Scientist: The target is a spore coat protein from Bacillales: MMEPISTKELDYVTDSMSNEDLIIKQCAVLAASTQQNATHSLCMDIINVHNHHYNTLMQTLHQHVPMAPTQNYN

The starting nanobody, numbered sequentially along its chain, is: QVQLVESGGGVVQPGRSLRLSCAASGFILRILVMGWYRQAPGKQRELVARIASESGTTNYADSVKGRFTISRDNSKNTMYLQMNSLKPEDTAVYYCAALAIGGTGSVYDYWGQGTQVTVSS

In silico complex, binder last:
């Protein structure tokens, strides 16, 4: 039986998602600005990896979100 | 797939203005950056202006700062380049480009076919 996600674990997952998204955005700006093909290619690879991580973290949240808020945390 | 179509190019006298448009269509999950590039005869393609889609942060080539403005409308289907105080050295084919995550979940560069801007007396 899957245990509920704690408030601390939820904070870690959402903070991790925010960090992944920041990397994606920063790499996209660099990829659009660089004239070096190697830098552009690396940025595209980094974006793809971190987009995958972001989606994996989102899936973790969906698997652990409670159906209804019927009890308080102790 | 994703298509970008530029419009608004033409022939104008120095000191005049043009407004370029770029319409995006097709299946796009997320646009990360959009931009305008130009290529004059015998020269390499160069970045003119770019805009980070979510933050709205802009960047311009030094040669166009204070004269050109990149923007997007609220629908996010169309990007614009307002070109004021045009000079003969601005003569080029202007390309719209986007760095976006497509339907496959992978990021790609998407390019339009270009629109000619000619500034001459």
């Amino acid at each position: 039986m899957m245990e509920p996600i704690s408030t601390k674990e939820l904070d870690y997952v959402t903070d991790s998602m925010s960090n992944e998204d920041l990397i994606i955005k920063q790499c996209a700006v660099l990829a659009a600005s660089t004239q070096q093909n190697a830098t552009h290619s690396l940025c595209m690879d980094i974006i793809n990896v971190h987009n995958h991580h972001y989606n994996t973290l989102m899936q973790t949240l969906h698997q652990h979100v409670p159906m209804a808020p019927t009890q308080n945390y102790n | 797939q994703v298509q970008l179509v530029e419009s608004g190019g033409g022939v104008v006298q120095p000191g005049r203005s043009l407004r370029l448009s770029c319409a995006a269509s097709g299946f796009i999950l997320r646009i990360l950056v959009m931009g305008w590039y130009r290529q004059a005869p015998g020269k390499q393609r160069e970045l003119v202006a770019r805009i980070a889609s979510e933050s709205g942060t802009t960047n311009y080539a030094d040669s166009v700062k204070g004269r050109f403005t990149i923007s997007r409308d609220n629908s996010k289907n169309t990007m614009y380049l307002q070109m004021n105080s045009l000079k003969p050295e601005d003569t080029a084919v202007y390309y719209c480009a986007a760095l976006a995550i497509g339907g496959t979940g992978s990021v790609y560069d998407y390019w339009g076919q270009g629109t000619q801007v000619t500034v001459s007396s």

All structures and binding outcomes here are computational estimates, and none has been measured.

What does V33W do in the binder's CDR1?

Colleague: Predicted affinity is lower, so the starting design remains the incumbent. Val33 rests against the target's helical Ala28, Val29 and Ala32. Tryptophan keeps both alanines and hydrogen bonds to the Ala28 backbone, but loses Val29. A compact side chain probably fits this surface better.

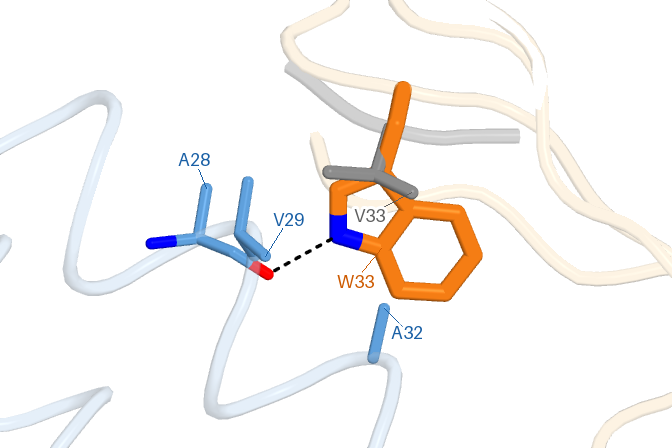
V33W beside target Ala28, Val29 and Ala32, with the old side chain gray, the new one orange and target residues blue. Dashes in these pictures mark polar contacts in a single prediction; the text counts only contacts that most of the models share.

Scientist: What about V107A, in CDR3?

Colleague: It is predicted to stabilize the complex and becomes the incumbent. Alanine gives up valine's contacts with target Met44 and Ile47 but keeps the backbone hydrogen bond to Asn48. Binder Leu99 now reaches Ile47, and binder Arg45 gains a backbone hydrogen bond with target Gln35. The smaller residue may let its neighbours settle closer.

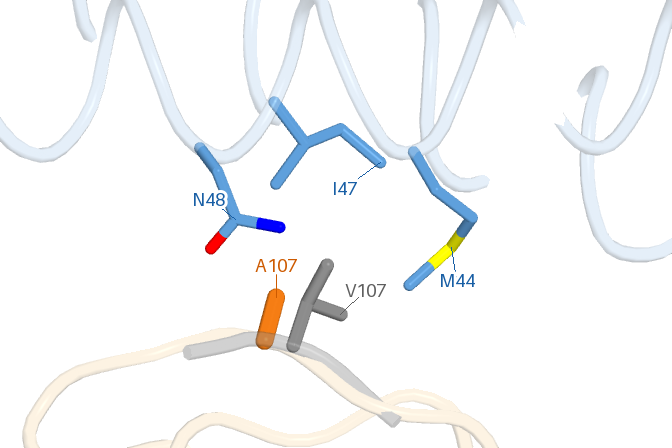
V107A near target Met44, Ile47 and Asn48.

Scientist: With Ala107 in place, how does L32V fare in CDR1?

Colleague: The modelled interaction gets weaker. Leu32 touches target Ile24 and Ala28, whereas valine touches Ala28 and Ile47. The binder shifts, losing hydrogen bonds from its Tyr37 and Arg45, although its Arg50 gains others. Leucine's longer reach may help hold the pose.

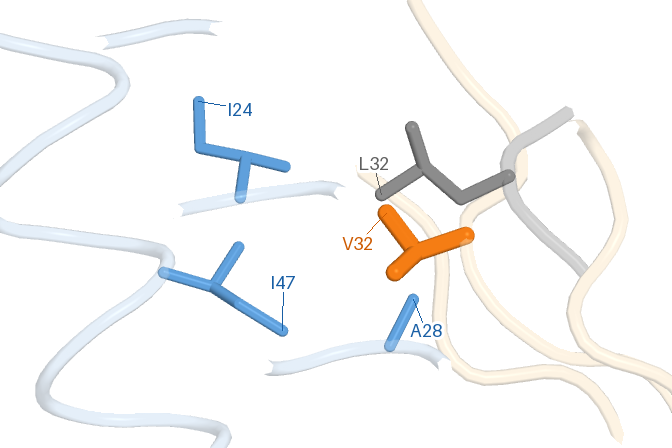
L32V among target Ile24, Ala28 and Ile47.

Scientist: And A107L, back in CDR3?

Colleague: That is predicted to be deleterious. Leucine lies against target Met44, Ile47 and Asn48, but the backbone hydrogen bond to Asn48 disappears. The pose moves, and binder Tyr37 and Arg45 lose their hydrogen bonds too. Added hydrophobic contact apparently fails to repay those losses.

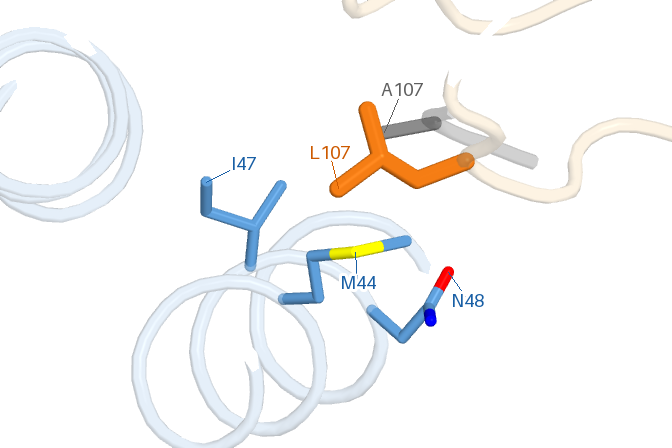
A107L with target Met44, Ile47 and Asn48.

Scientist: Suppose V33Y/L99V changes CDR1 and CDR3 together?

Colleague: The pair is predicted to destabilize the complex. Tyr33 leaves target Ala28 and Val29 for Ala31 and His40, and hydrogen bonds to His40 while binder Asp109 stops doing so. Val99 keeps target Met44 but loses Ala28 and Ile47. Either mutation could be responsible.

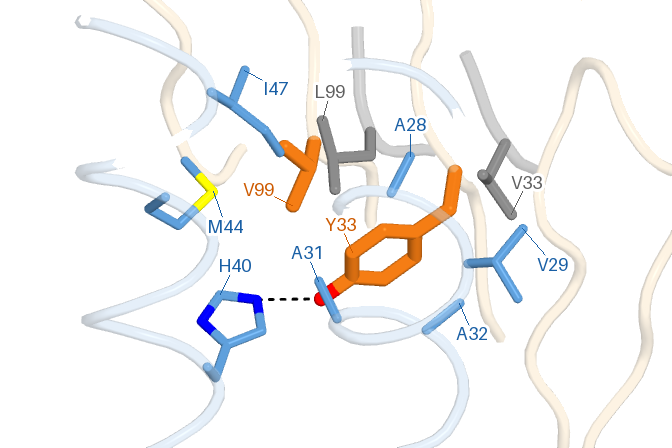
V33Y/L99V amid target Ala28, Val29, His40, Met44 and Ile47.

Scientist: What happens with D109Q in CDR3?

Colleague: It is predicted to be neutral, and the incumbent stays. Asp109 hydrogen bonds to target His40, while glutamine only grazes His40 and Met44. As the binder shifts, its Tyr37 loses a hydrogen bond, but its Arg50 gains contacts with target Ala31 and Ala32, which may compensate.

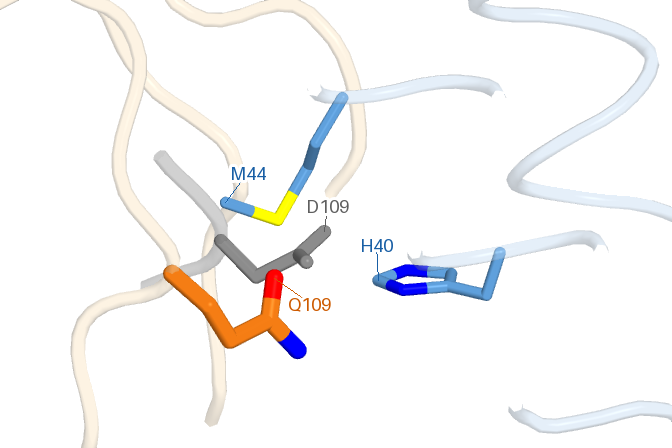
D109Q beside target His40 and Met44.

Scientist: How about I101L/Y108P, both in CDR3?

Colleague: Predicted affinity is far lower. Ile101 only brushes target Asn51, as Tyr108 does target Met44, and the variant cannot be placed reliably, so contacts offer no explanation. Proline restricts the backbone and might distort the loop, but its effect is not isolated.

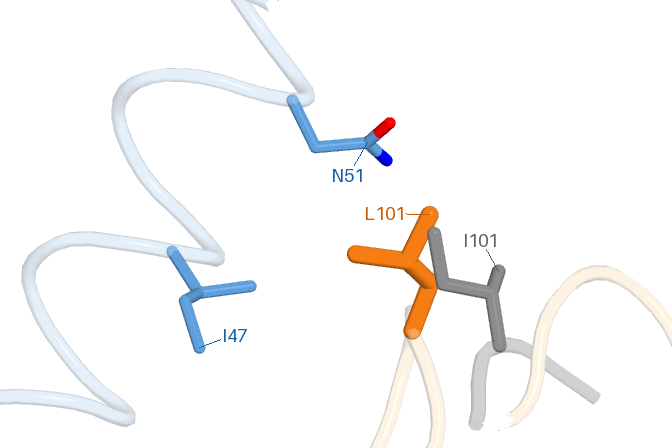
I101L near target Ile47 and Asn51.

Scientist: What does A107T give?

Colleague: A weaker modelled interaction. Threonine retains the backbone hydrogen bond to target Asn48, adds another bond to it, and touches Met44 and Ile47. Those gains don't explain the result. Since valine, leucine and threonine all trail alanine, I infer that extra bulk is unwelcome here.

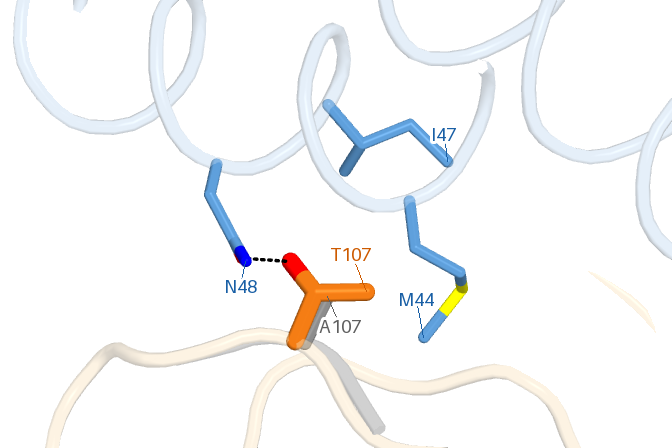
A107T alongside target Met44, Ile47 and Asn48.

Scientist: And R30L in CDR1?

Colleague: This mutation is predicted to be deleterious. Arg30 forms a salt bridge with target Asp21, despite lying near the positive Lys25. Leucine finds no lasting contact, and binder Arg45 loses its bond to target Gln35. The salt bridge seems worth the nearby repulsion.

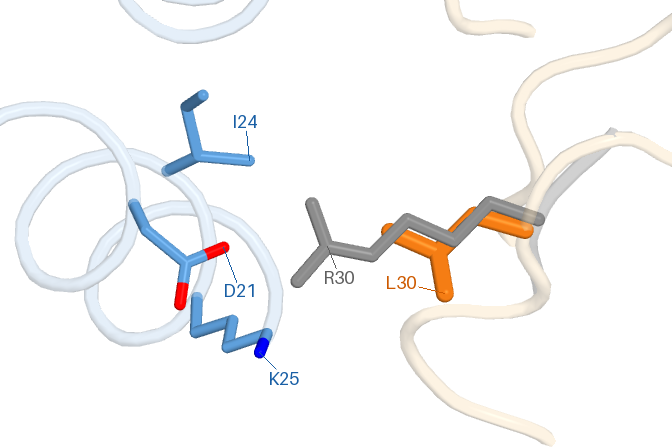
R30L near target Asp21, Ile24 and Lys25.

Scientist: How does D109I compare with the incumbent?

Colleague: Its predicted affinity is lower. Isoleucine leans against target His40 but cannot replace aspartate's hydrogen bond, and the link from binder Arg45 to target Gln35 goes. Because glutamine is tolerated without the His40 bond, polarity may matter more here than that particular bond.

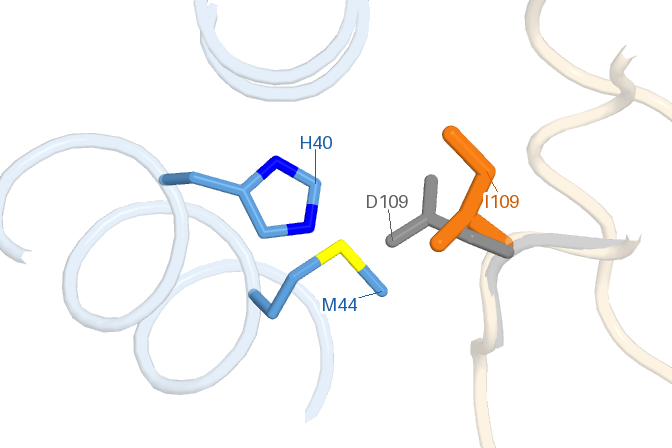
D109I with target His40 and Met44.

Scientist: What about S106H, also in CDR3?

Colleague: Predicted affinity is about the same, so it is not carried forward. Serine scarcely reaches target Asn48, whereas histidine sits against it and forms a hydrogen bond. That bond may do little more than replace one with water.

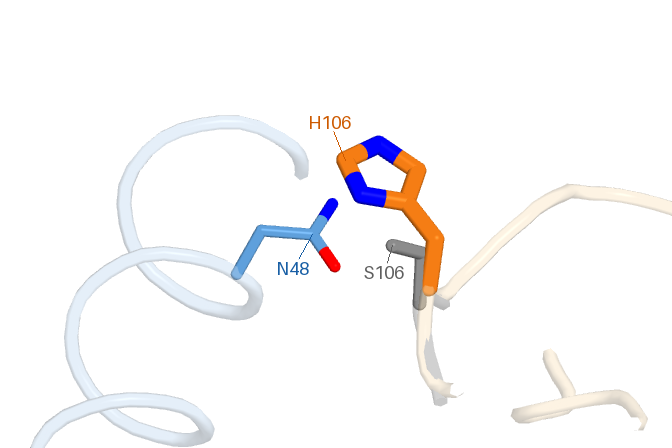
S106H beside target Asn48.

Scientist: In CDR2, what is the effect of A52W?

Colleague: It is predicted to destabilize the complex greatly. Ala52 just skims target Val29. Tryptophan makes fuller contact there, but binder Arg50 loses its hydrogen bond to target Ser33. The large ring plausibly keeps the rest of CDR2 from seating well.

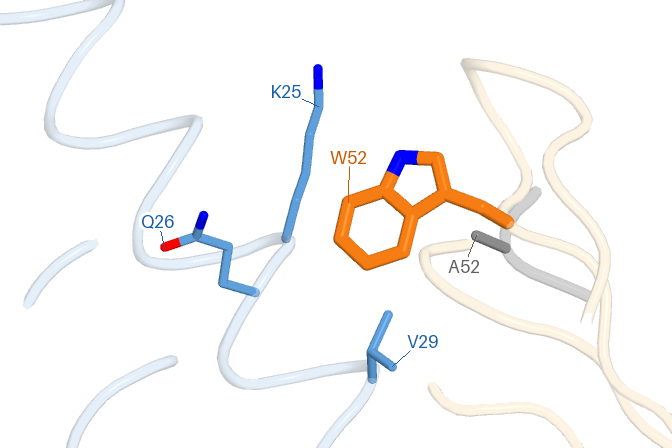
A52W near target Lys25, Gln26 and Val29.

Scientist: And the CDR1 pair R30D/V33I?

Colleague: The modelled interaction gets much weaker. Asp30 puts a negative charge beside target Asp21, replacing a salt bridge with likely repulsion. Ile33 keeps target Ala28 and Ala32 but loses Val29, and the binder moves, breaking hydrogen bonds from its Tyr37 and Arg45. Charge reversal is a plausible contributor, though the effects cannot be separated.

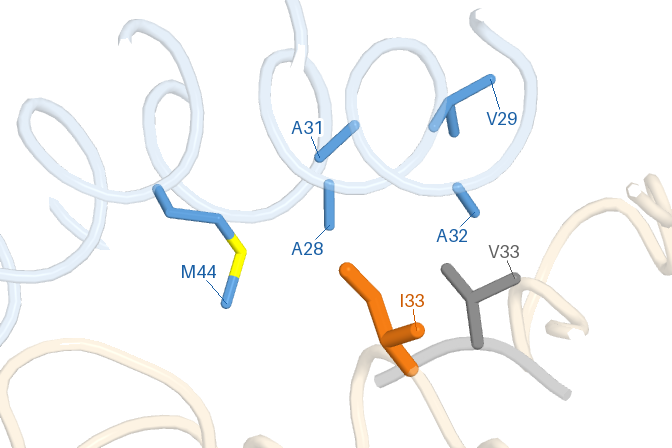
V33I among target Ala28, Val29, Ala31, Ala32 and Met44.

Scientist: What comes of L99M/S106Y in CDR3?

Colleague: Predicted affinity is higher, and both join Ala107 in the new incumbent. Leu99 contacts target Ala28, Met44 and Ile47, while the more flexible methionine contacts His40 and Met44. Tyr106, like serine, only grazes target Asn48.

The binder also repositions. Its Arg50 gains a hydrogen bond to the target's Ala31 backbone and contact with Ala32, and its Leu32 trades target Ile24 for Ile47. Binder Val33 loses target Val29, and binder Tyr37 loses its hydrogen bond. Similar changes accompany the neutral D109Q, so they don't fully explain the gain, and neither mutation can take sole credit.

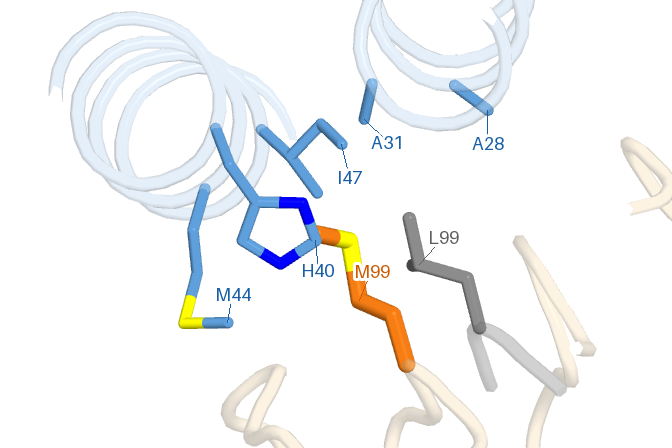
L99M amid target Ala28, Ala31, His40, Met44 and Ile47.

Scientist: On that background, how does S55G/T57V do in CDR2?

Colleague: It is predicted to be strongly deleterious. Thr57 rests on target Val29 and Ser55 brushes it, but neither replacement holds a contact. Binder Asn59 also lets go of target Ser33, and binder Arg50 loses its bond to the target's Thr34 backbone. Removing both hydroxyls while adding glycine's flexibility may unsettle the loop.

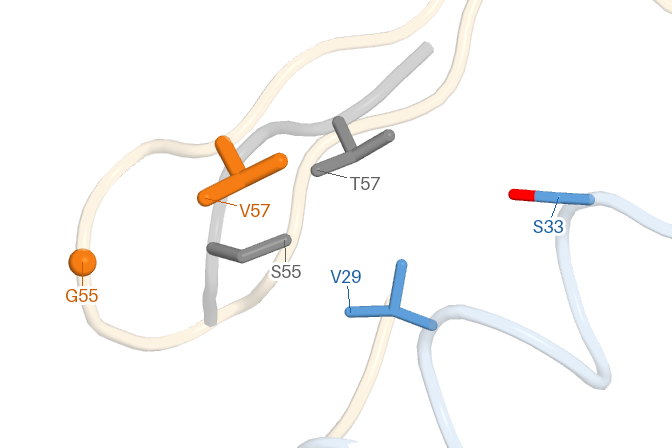
S55G/T57V near target Val29 and Ser33.

Scientist: What about R30S/L32Y in CDR1?

Colleague: Predicted affinity is much lower. In the incumbent, Arg30 pairs with target Asp21, and Leu32 nestles against target Ala28 and Ile47. The variant has no dependable pose to inspect. Serine cannot form the salt bridge and tyrosine may be too bulky, but how much either matters is unknown.

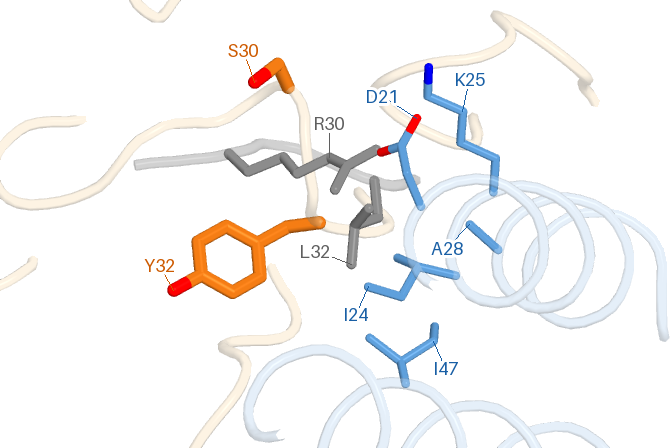
R30S/L32Y with target Asp21, Ile24, Lys25, Ala28 and Ile47.

Scientist: And Y108K in CDR3?

Colleague: It is predicted to be beneficial, and Lys108 enters the incumbent. Tyrosine and lysine both make only glancing contact with target Met44, so contacts don't account for the improvement. An effect on overall charge or loop shape is possible.

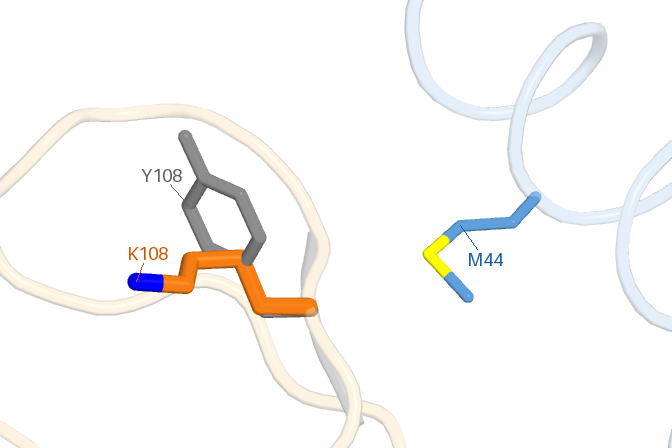
Y108K beside target Met44.

Scientist: How does R50F/A107S fare, across CDR2 and CDR3?

Colleague: The modelled interaction becomes far weaker. Arg50 hydrogen bonds to the target backbone at Ala31, Ala32 and Thr34. Phenylalanine lies against Val29, Ala32 and Ser33 but cannot make those bonds, and binder Ala52, Thr57 and Asn59 lose packing contacts. Ser107 preserves the backbone bond to target Asn48. That points toward the loss of arginine, although no variant isolates it.

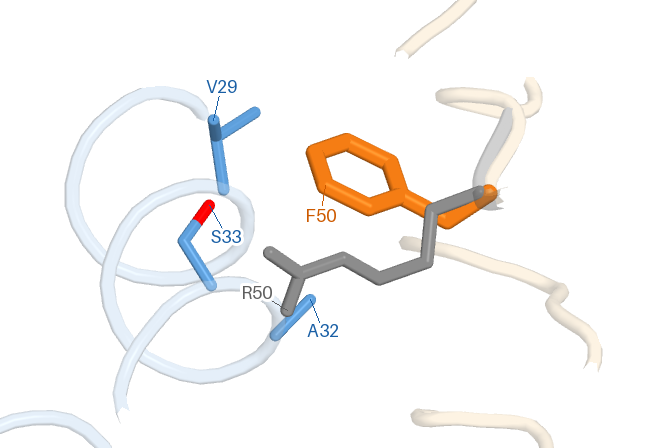
R50F near target Val29, Ala32 and Ser33, with the old binder laid onto the new pose.

Scientist: What does A52V do in CDR2?

Colleague: It is predicted to destabilize the complex severely. In the incumbent, Ala52 sits against target Val29, which the larger valine hardly touches. Binder Arg50 loses its bonds to the target's Ala31 and Thr34 backbone and gains one to Ser33. A new salt bridge from binder Glu54 to target Lys25 is evidently not enough. As with tryptophan, extra bulk seems to disturb how CDR2 sits.

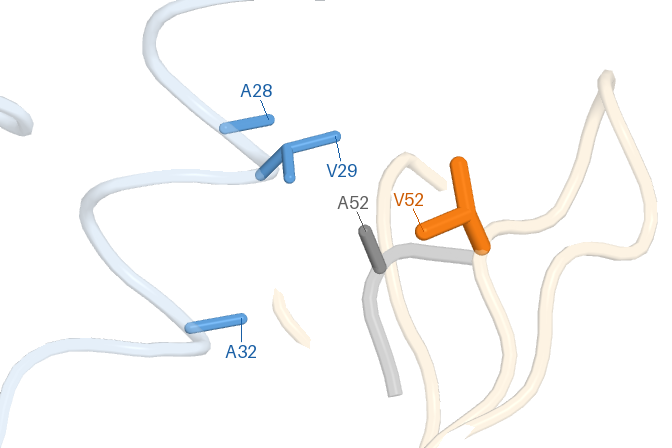
A52V beside target Ala28, Val29 and Ala32.

Scientist: Which design is best overall?

Colleague: The incumbent carrying L99M/S106Y/V107A/Y108K. Its predicted affinity is far higher than the starting design's, with moderate confidence in the modelled interface.

Its sequence is: QVQLVESGGGVVQPGRSLRLSCAASGFILRILVMGWYRQAPGKQRELVARIASESGTTNYADSVKGRFTISRDNSKNTMYLQMNSLKPEDTAVYYCAAMAIGGTGYAKDYWGQGTQVTVSS

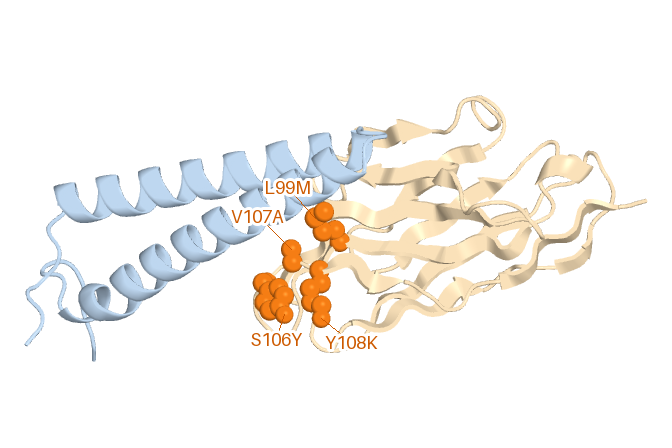
The final complex, with the target pale blue, the binder pale orange and side chains that differ from the start as orange spheres.

Scientist: So what does this target want from a binder?

Colleague: In CDR1, the predictions favor arginine at 30 to pair with target Asp21, and moderately sized aliphatic residues, Leu32 and Val33, against target Ala28, Ala32 and Ile47. In CDR2, they favor Arg50 bonding to the target backbone where the helix ends, with a tiny Ala52 and polar Thr57 and Asn59 along target Val29 and Ser33.

In CDR3, they favor alanine at 107, with its backbone bonded to target Asn48, and a polar residue at 109 near target His40. Met99, against target His40 and Met44, is favored together with Tyr106, and Lys108 helps for unclear reasons.

They argue against enlarging binder positions 33, 52 or 107, shortening Leu32, or giving up Arg30 or the polar side chains of CDR2. Extra contact at one residue often comes with lower predicted affinity when hydrogen bonds elsewhere are lost.